Swapping side chains on a minibinder for pyruvate synthase

The target is pyruvate synthase, or possibly one domain of it: MLSEIRWHGRGGQGAITAAQILAEAAYYHHDMYITASPSFGAERRGAPITASTRISDEKIRLRSQITKPDIVIVLDETLLKDVDVTAGLKDGGVLIINSSKRPEELNIKGNYKIVTADATKVALDLDLRAAGLLVMNTPILGAVVKATDLGISLEDIQATIKRHFPGKPGERNAEAAQKTHEITMIE

The starting binder has 94 residues: MTSKELFKEYKKAFRKLLKEAEKSEETGEGYTVEIEFNPSEFIPENEEEFFLLRLATAILELAAAGASKEEIISAFKEIFEEFGKDFSELYEED

The predicted pose of the binder on its target:
């Protein structure tokens, strides 16, 4: 089984970090084969970028961009106007969007499982910052594990976050994932 | 690659990233950084390897963001502090 996840964000929103942490959780807790790849995107602040996560029970040799994702994750709602985030998303696939809106309010066309979570609010409430930038990567992972059939639990993702960020930062980021998990809305 | 070899490669990538960001600030044009490593199969097993992964992902995130010189330095200082490492190691010759 191969799960292909495409991440959409703007540069600096942590899509690459989130993609890597998700892959690590699958590897450490479920003995899966993984890849996590950065996008090749614009090099300006605010430009749309993509990242990829692949998870499989078999060895992965794919290096190409994901064209038919099972799951799409959007870290910035404003990308919905700039990018066709559903491009190639499989029928019955999962679309997870960082938004305060309910899934039905987004009016997304297509046969998809629409999921929203206000990861921005969680990040603001916990003052999650790195180098002055609001950190979205760890909150959104809470929504991902709630909404998908990857077999990764909230506890798995929290343990992985704490390994990735030593000490108190890890505890705070794990709390962010939990809070986002709690507020995740599924259509 | 060994941890030492990875750190050496990440020091080179960091220096290149800073140079490109500095040029970008002077010209007002964007920049591109080619980074010679593939983190997709890098699975950290100890604290040193997690530190190296954090450096690799920071390089990629900052390059994707088109980050300023100040933002790049700030991000790396935070990572070194989190892992109890001396930021000056990035400027040491091998």
């Amino acid at each position: 089984m191969l799960s292909e996840i495409r991440w959409h964000g703007r540069g600096g929103q942590g899509a690459i970090t989130a993609a890597q942490i998700l892959a690590e959780a699958a590897y450490y807790h479920h003995d899966m084969y993984i890849t996590a790849s950065p996008s090749f995107g614009a090099e300006r602040r605010g430009a749309p970028i993509t990242a990829s996560t692949r998870i499989s029970d078999e060895k992965i040799r794919l290096r190409s961009q994901i064209t038919k994702p099972d799951i799409v994750i959007v870290l910035d709602e404003t990308l919905l106007k700039d990018v066709d985030v559903t491009a190639g998303l499989k029928d019955g696939g999962v679309l997870i969007i960082n938004s305060s809106k309910r899934p039905e309010e987004l009016n997304i066309k297509g046969n998809y499982k629409i999921v929203t979570a206000d990861a921005t609010k969680v990040a603001l409430d916990l003052d999650l910052r790195a180098a002055g930038l609001l950190v979205m990567n760890t909150p959104i992972l809470g929504a991902v594990v709630k909404a998908t059939d990857l077999g990764i639990s909230l506890e798995d993702i929290q343990a992985t976050i704490k390994r990735h960020f030593p000490g108190k930062p890890g505890e705070r980021n794990a709390e962010a994932a939990q809070k986002t998990h709690e507020i995740t809305m599924i259509e | 690659m060994t941890s030492k070899e990875l750190f050496k490669e990440y020091k080179k990538a960091f220096r290149k990233l800073l140079k490109e960001a500095e040029k970008s600030e002077e010209t007002g044009e964007g920049y591109t950084v080619e980074i010679e490593f593939n983190p997709s199969e890098f699975i950290p097993e100890n604290e040193e390897e997690f530190f190296l992964l954090r450096l690799a992902t920071a390089i990629l995130e900052l390059a994707a963001a088109g980050a300023s010189k100040e933002e790049i330095i700030s991000a790396f200082k935070e990572i070194f502090e989190e892992f109890g490492k001396d930021f000056s190691e990035l400027y040491e010759e091998d």

The site on the target includes a glycine-rich loop, G11 to G14, which leads into a helix bearing I16, T17, Q20, E24, Y27 and Y28. Around these lie a stretch from I34 to R45, a loop from R129 to L133, and a patch from R163 to P166. The binder meets them with its second and third helices and its loops. All structures and binding effects described here are computed rather than measured. Each trial swaps binder residues in the template, meaning the best design so far.

The first trial is A65->Q, in helix 2, where the alanine rests against target G11 and forms a backbone hydrogen bond with target R45. Predicted affinity is about unchanged, and the template stays. The glutamine reaches target G11, G12 and L133 but loses the hydrogen bond, so gain and loss may cancel.

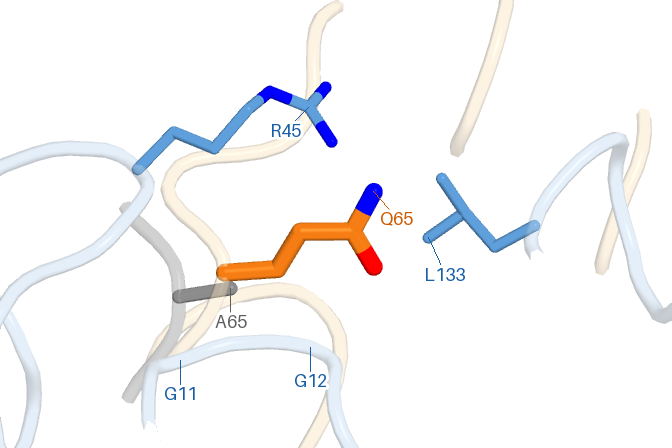
A65->Q beside target G11, G12, R45 and L133, with the old side chain gray, the new one orange and target residues blue. Each close-up shows one of several predicted models, with close polar atoms joined by dashes; only those that persist from model to model count as bonds in the text.

E71->Q removes a charge in helix 3 that forms a salt bridge with target R45. The swap is expected to reduce affinity sharply and is discarded. The binder can no longer be placed reliably. Glutamine is nearly the same shape as glutamate, so the charge itself probably matters.

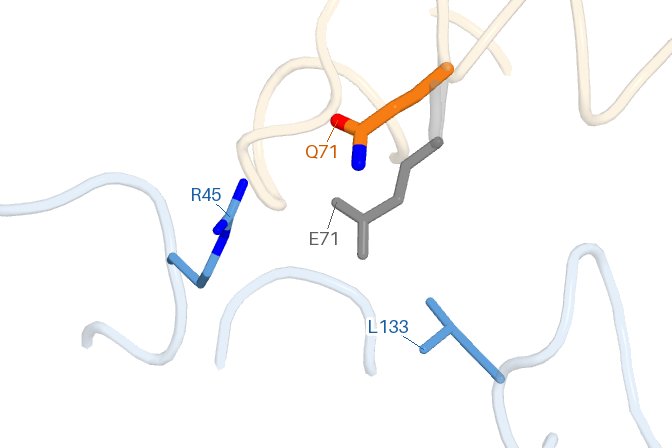
E71->Q with target R45 and L133.

Next comes E61->R, in helix 2. The glutamate lies against target G14 and I16, hydrogen bonding to the backbone of A15, I16 and T17 and to the T17 side chain. The swap is predicted to impair binding severely and is dropped, with no dependable model of the complex. The start of a helix exposes backbone NH groups, which likely welcome a carboxylate and offer little to arginine.

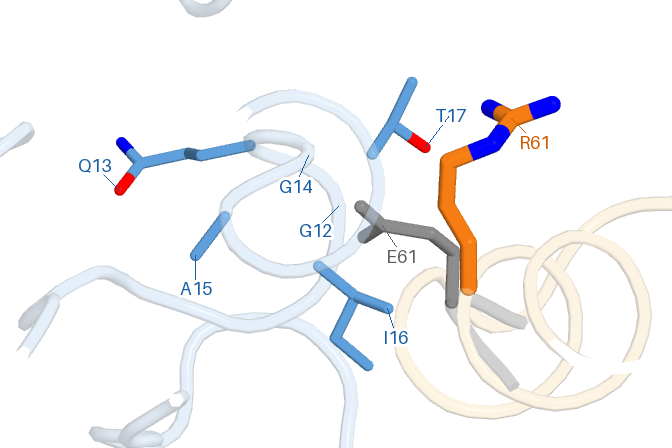
E61->R with target G12 through T17.

R54->V and L60->F are tried together in helix 2. The arginine hydrogen bonds to the backbone of target H164 and leans on H164 and F165, while the leucine touches target I16 and P38. Predicted affinity decreases steeply, and neither is kept. The binder's placement becomes uncertain. Valine's short reach, phenylalanine's bulk or both could be responsible.

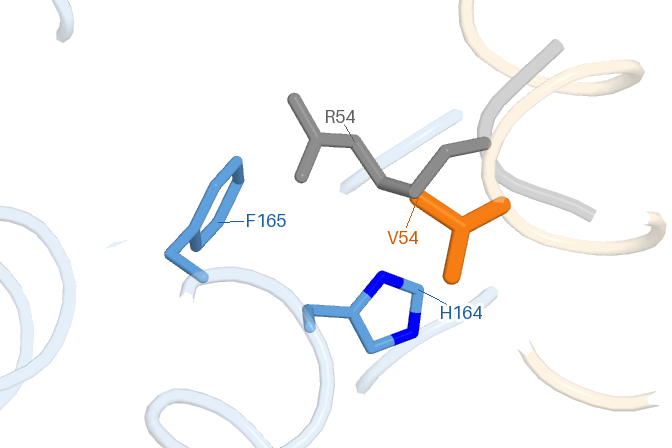
R54->V with target H164 and F165.

The following trial pairs E41->M, at a loop position with no lasting target contact, with F83->N, where a helix 3 ring rests on target P166. The pair is inferior by the score and is set aside. Neither new residue holds on to the target, and contacts shift elsewhere. Losing the ring against proline is a plausible cause, though untested alone.

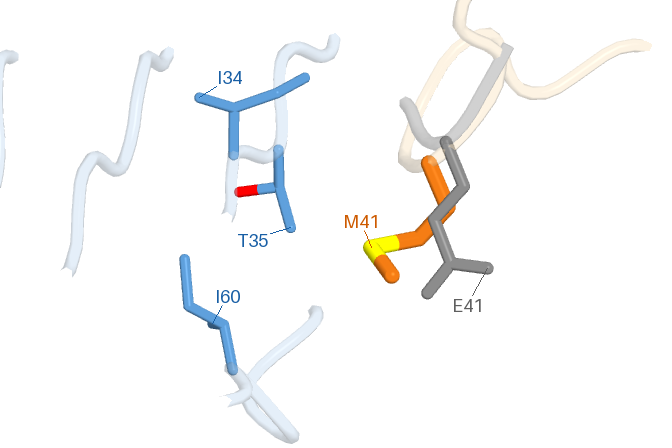
E41->M with target I34, T35 and I60.

T57->L replaces a helix 2 threonine that only grazes target T17. It is predicted to boost binding greatly, and this design becomes the template. Leucine settles against target T17 and Q20, probably filling space that threonine left open. Even polar target residues have carbon surfaces that a hydrophobic side chain can cover.

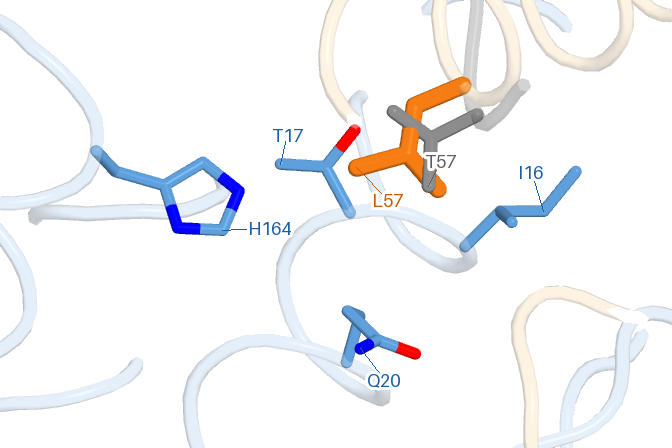
T57->L with target I16, T17, Q20 and H164.

G66->Q adds a side chain to a loop glycine in faint contact with target R45. Predicted affinity increases, and the swap is carried forward. Glutamine lies along target E43, R44 and R45, with a backbone hydrogen bond to R45. This apparently outweighs a lost backbone bond between binder S40 and target A36.

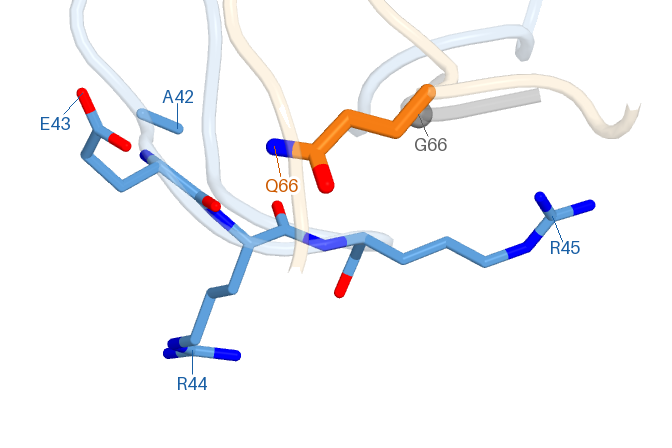
G66->Q with target A42 through R45.

In N38->S, the original loop asparagine just brushes target A36. The variant is about level by the score, so asparagine stays. Serine makes no persistent contact, and there was probably little to lose.

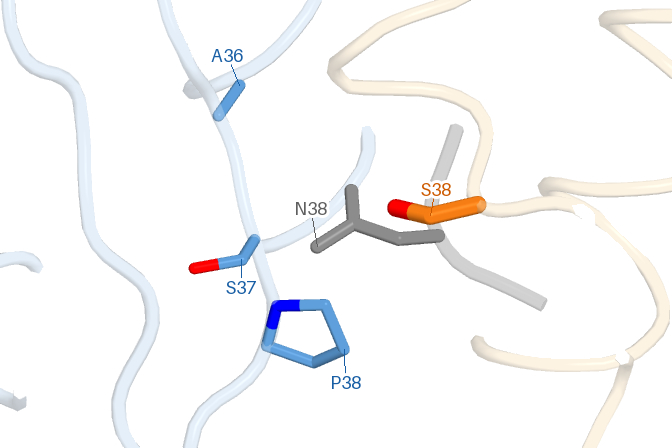
N38->S with target A36, S37 and P38.

L57->R and E78->Y come as a pair. The leucine covers target T17 and Q20, and the helix 3 glutamate touches target A131 and hydrogen bonds to its backbone. Together they are predicted to diminish binding greatly and are rejected. Arginine gains hydrogen bonds to target Q20 and H164 and a salt bridge to E24, but gives up T17. Tyrosine merely skims target R129, and binder L53 loses its packing. New polar bonds must pay for displacing water, so they may not repay these losses, but the swaps cannot be judged separately.

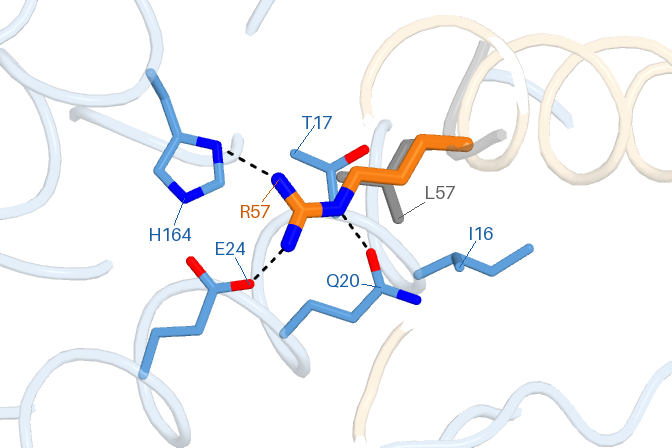
L57->R with target I16, T17, Q20, E24 and H164.

E61->L returns to the glutamate that now hydrogen bonds to the backbone of target G14, I16 and T17 and to the T17 side chain. Predicted affinity decreases drastically, and glutamate stays. No trustworthy binding arrangement emerges. Neither leucine nor arginine has a side chain that accepts these hydrogen bonds, which likely explains both results.

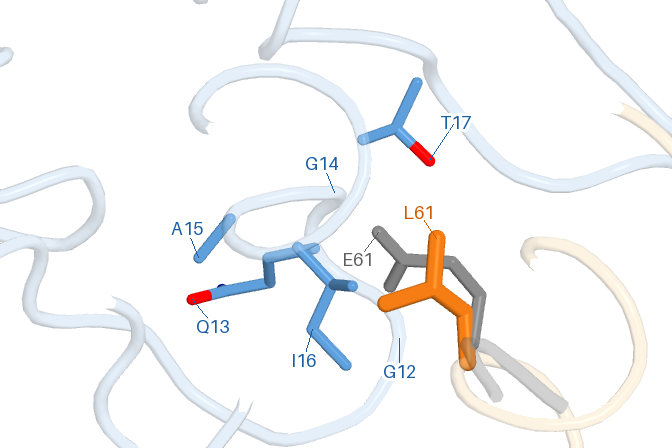
E61->L, laid onto the template's pose, with target G12 through T17.

G30->S changes a loop glycine that grazes target E43, and L53->M changes a helix 2 leucine lying against target Q20 and H164. The combination is expected to enhance affinity, and both enter the template. Serine hydrogen bonds to the E43 backbone, methionine keeps the Q20 contact, and binder P44 now meets target E24. The added bond or methionine's flexible fit could account for the gain.

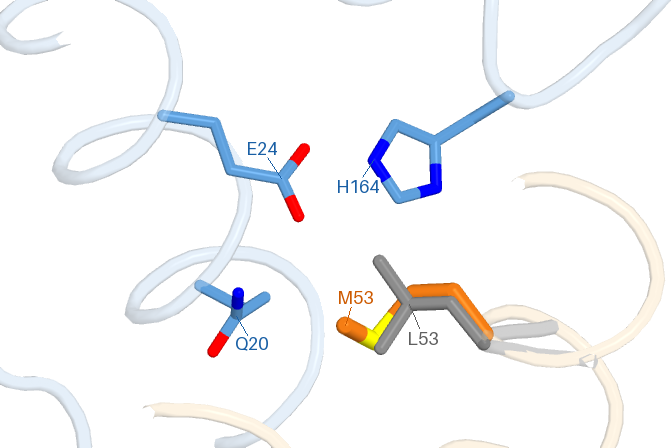
L53->M with target Q20, E24 and H164.

A65->T revisits the alanine, now only lightly touching target G11, G12 and R45. It is predicted to impair binding and is not adopted. Threonine nonetheless contacts G11 and G12 and hydrogen bonds to the G11 backbone, so the contacts do not explain the result. Threonine branches close to the backbone and may suit this helix less well than alanine or glutamine.

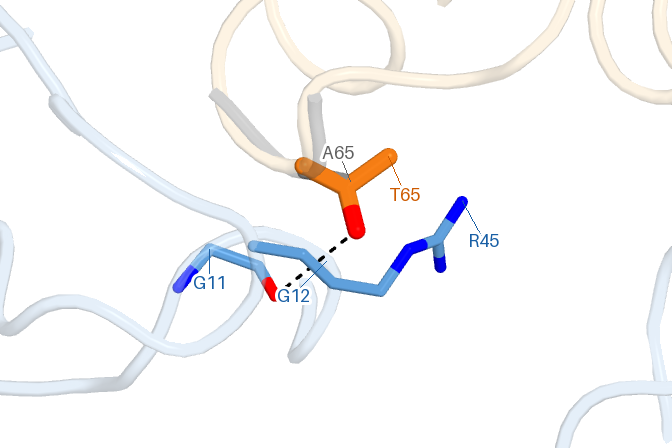
A65->T with target G11, G12 and R45.

E45->K reverses a loop charge that brushes target Y27 and Y28, while A63->L enlarges a helix 2 residue with no regular target contact. This design is superior by the score and takes over as the template. Lysine has no stable partner on the target, whereas leucine reaches target F40. Covering that ring is the more visible explanation, but the charge change may also contribute.

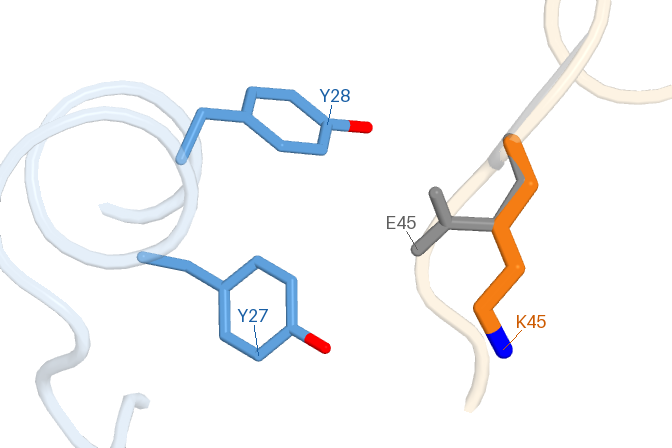
E45->K with target Y27 and Y28.

E41->D shortens the loop glutamate that has no lasting target contact. Predicted affinity holds about steady, and the template is unchanged. Aspartate keeps the charge and likewise stays free of the target.

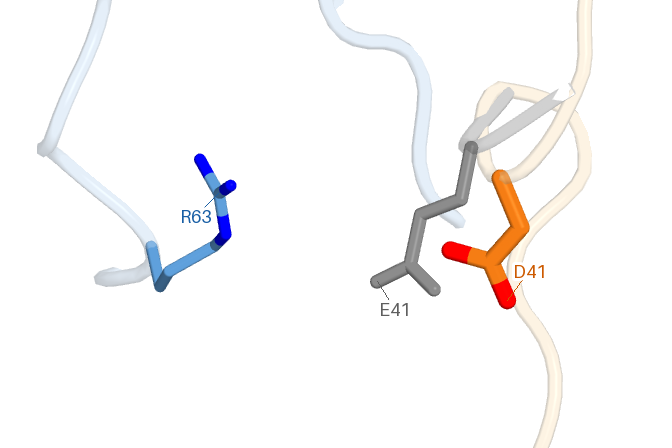
E41->D with target R63.

N38->V is combined with S74->A. The asparagine skims target A36 and S37, and the helix 3 serine rests on target A131. The pair is expected to reduce affinity and is left behind. Alanine still touches A131, valine finds no steady partner, and binder S40 loses a hydrogen bond to the A36 backbone. A disturbed loop may be the cause, though neither swap is isolated.

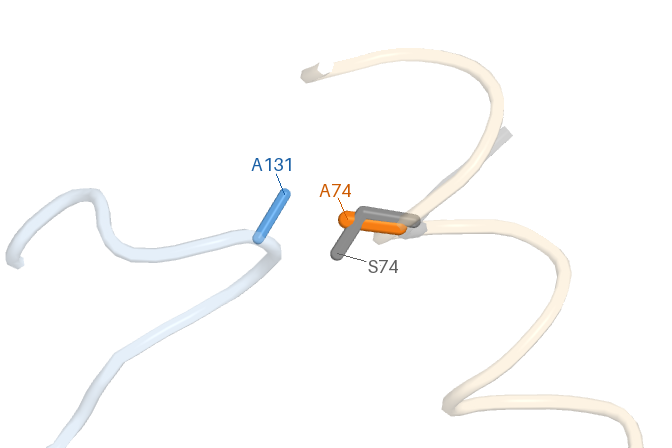
S74->A with target A131.

N38->Y replaces that same asparagine, alongside F83->W at the ring on target P166. Predicted affinity decreases, so neither is retained. Tyrosine makes no lasting contact, tryptophan keeps P166, and binder S74 slips off target A131. The larger ring might nudge helix 3, but the tyrosine could also be at fault.

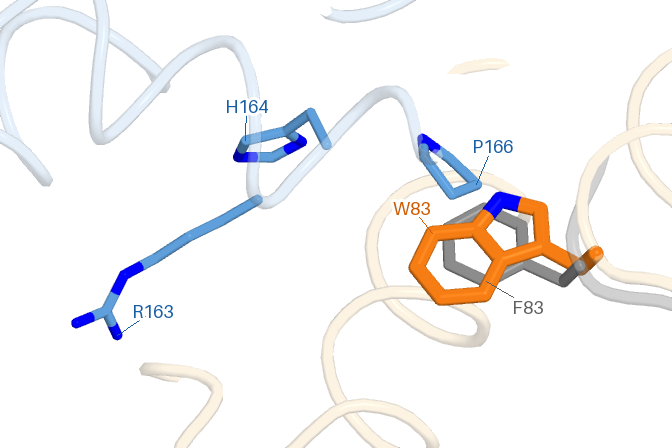
F83->W with target R163, H164 and P166.

E41->R changes the free loop glutamate, and R54->Y replaces the arginine that touches target H164 and F165 and bonds to the H164 backbone. The variant is far inferior by the score, and the template stands. The new arginine sits near the like charge of target R63. Tyrosine touches target A131 and F165 but loses the H164 bond. Binder A64 also loses target F40, and binder S74 and E78 lose target A131. Repulsion and the missing bond may both contribute.

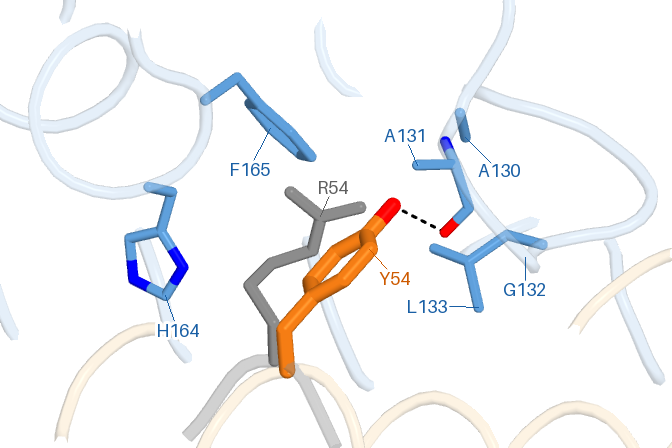
R54->Y with target A130 through L133, H164 and F165.

The best design overall carries G30->S, E45->K, L53->M, T57->L, A63->L and G66->Q. It is far superior to the start by the score, and its interface is modelled with confidence: MTSKELFKEYKKAFRKLLKEAEKSEETGESYTVEIEFNPSEFIPKNEEEFFLMRLALAILELLAAQASKEEIISAFKEIFEEFGKDFSELYEED

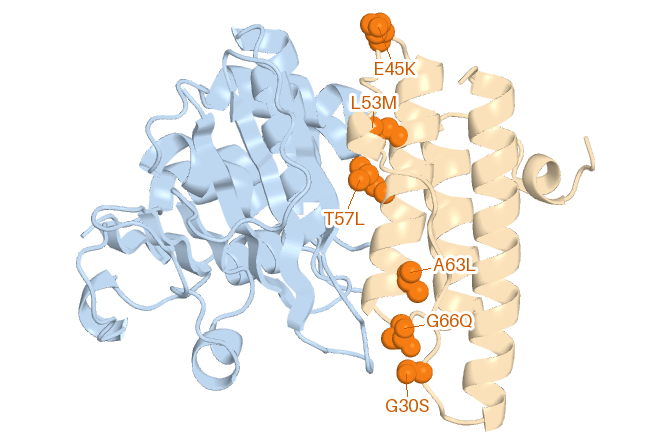
The final complex, with the target pale blue, the binder pale orange and side chains that differ from the start as orange spheres.

For this target, the predictions favor glutamate at binder position 61, capping the helix that begins near target G14, and glutamate at 71, paired with target R45. They also favor leucine at 57 against target T17 and Q20, and glutamine at 66 along target R44 and R45. Each of these is supported by a single swap.

Evidence from paired swaps is less certain. It favors keeping binder R54 on target H164, L60 on I16 and P38, E78 on A131 and F83 on P166. It also favors adding binder S30 by target E43, M53 on Q20 and L63 on F40. Binder I43 and F50 pack around target Y28 but are untested.

The predictions argue against removing the charge at binder 61 or 71, against threonine at 65 and, more tentatively, against arginine at 41 or 57. Serine at 38, aspartate at 41 and glutamine at 65 make little difference. Overall, they favor preserving the charged anchors and extending small side chains into nearby gaps, while showing that extra contacts do not always raise predicted affinity.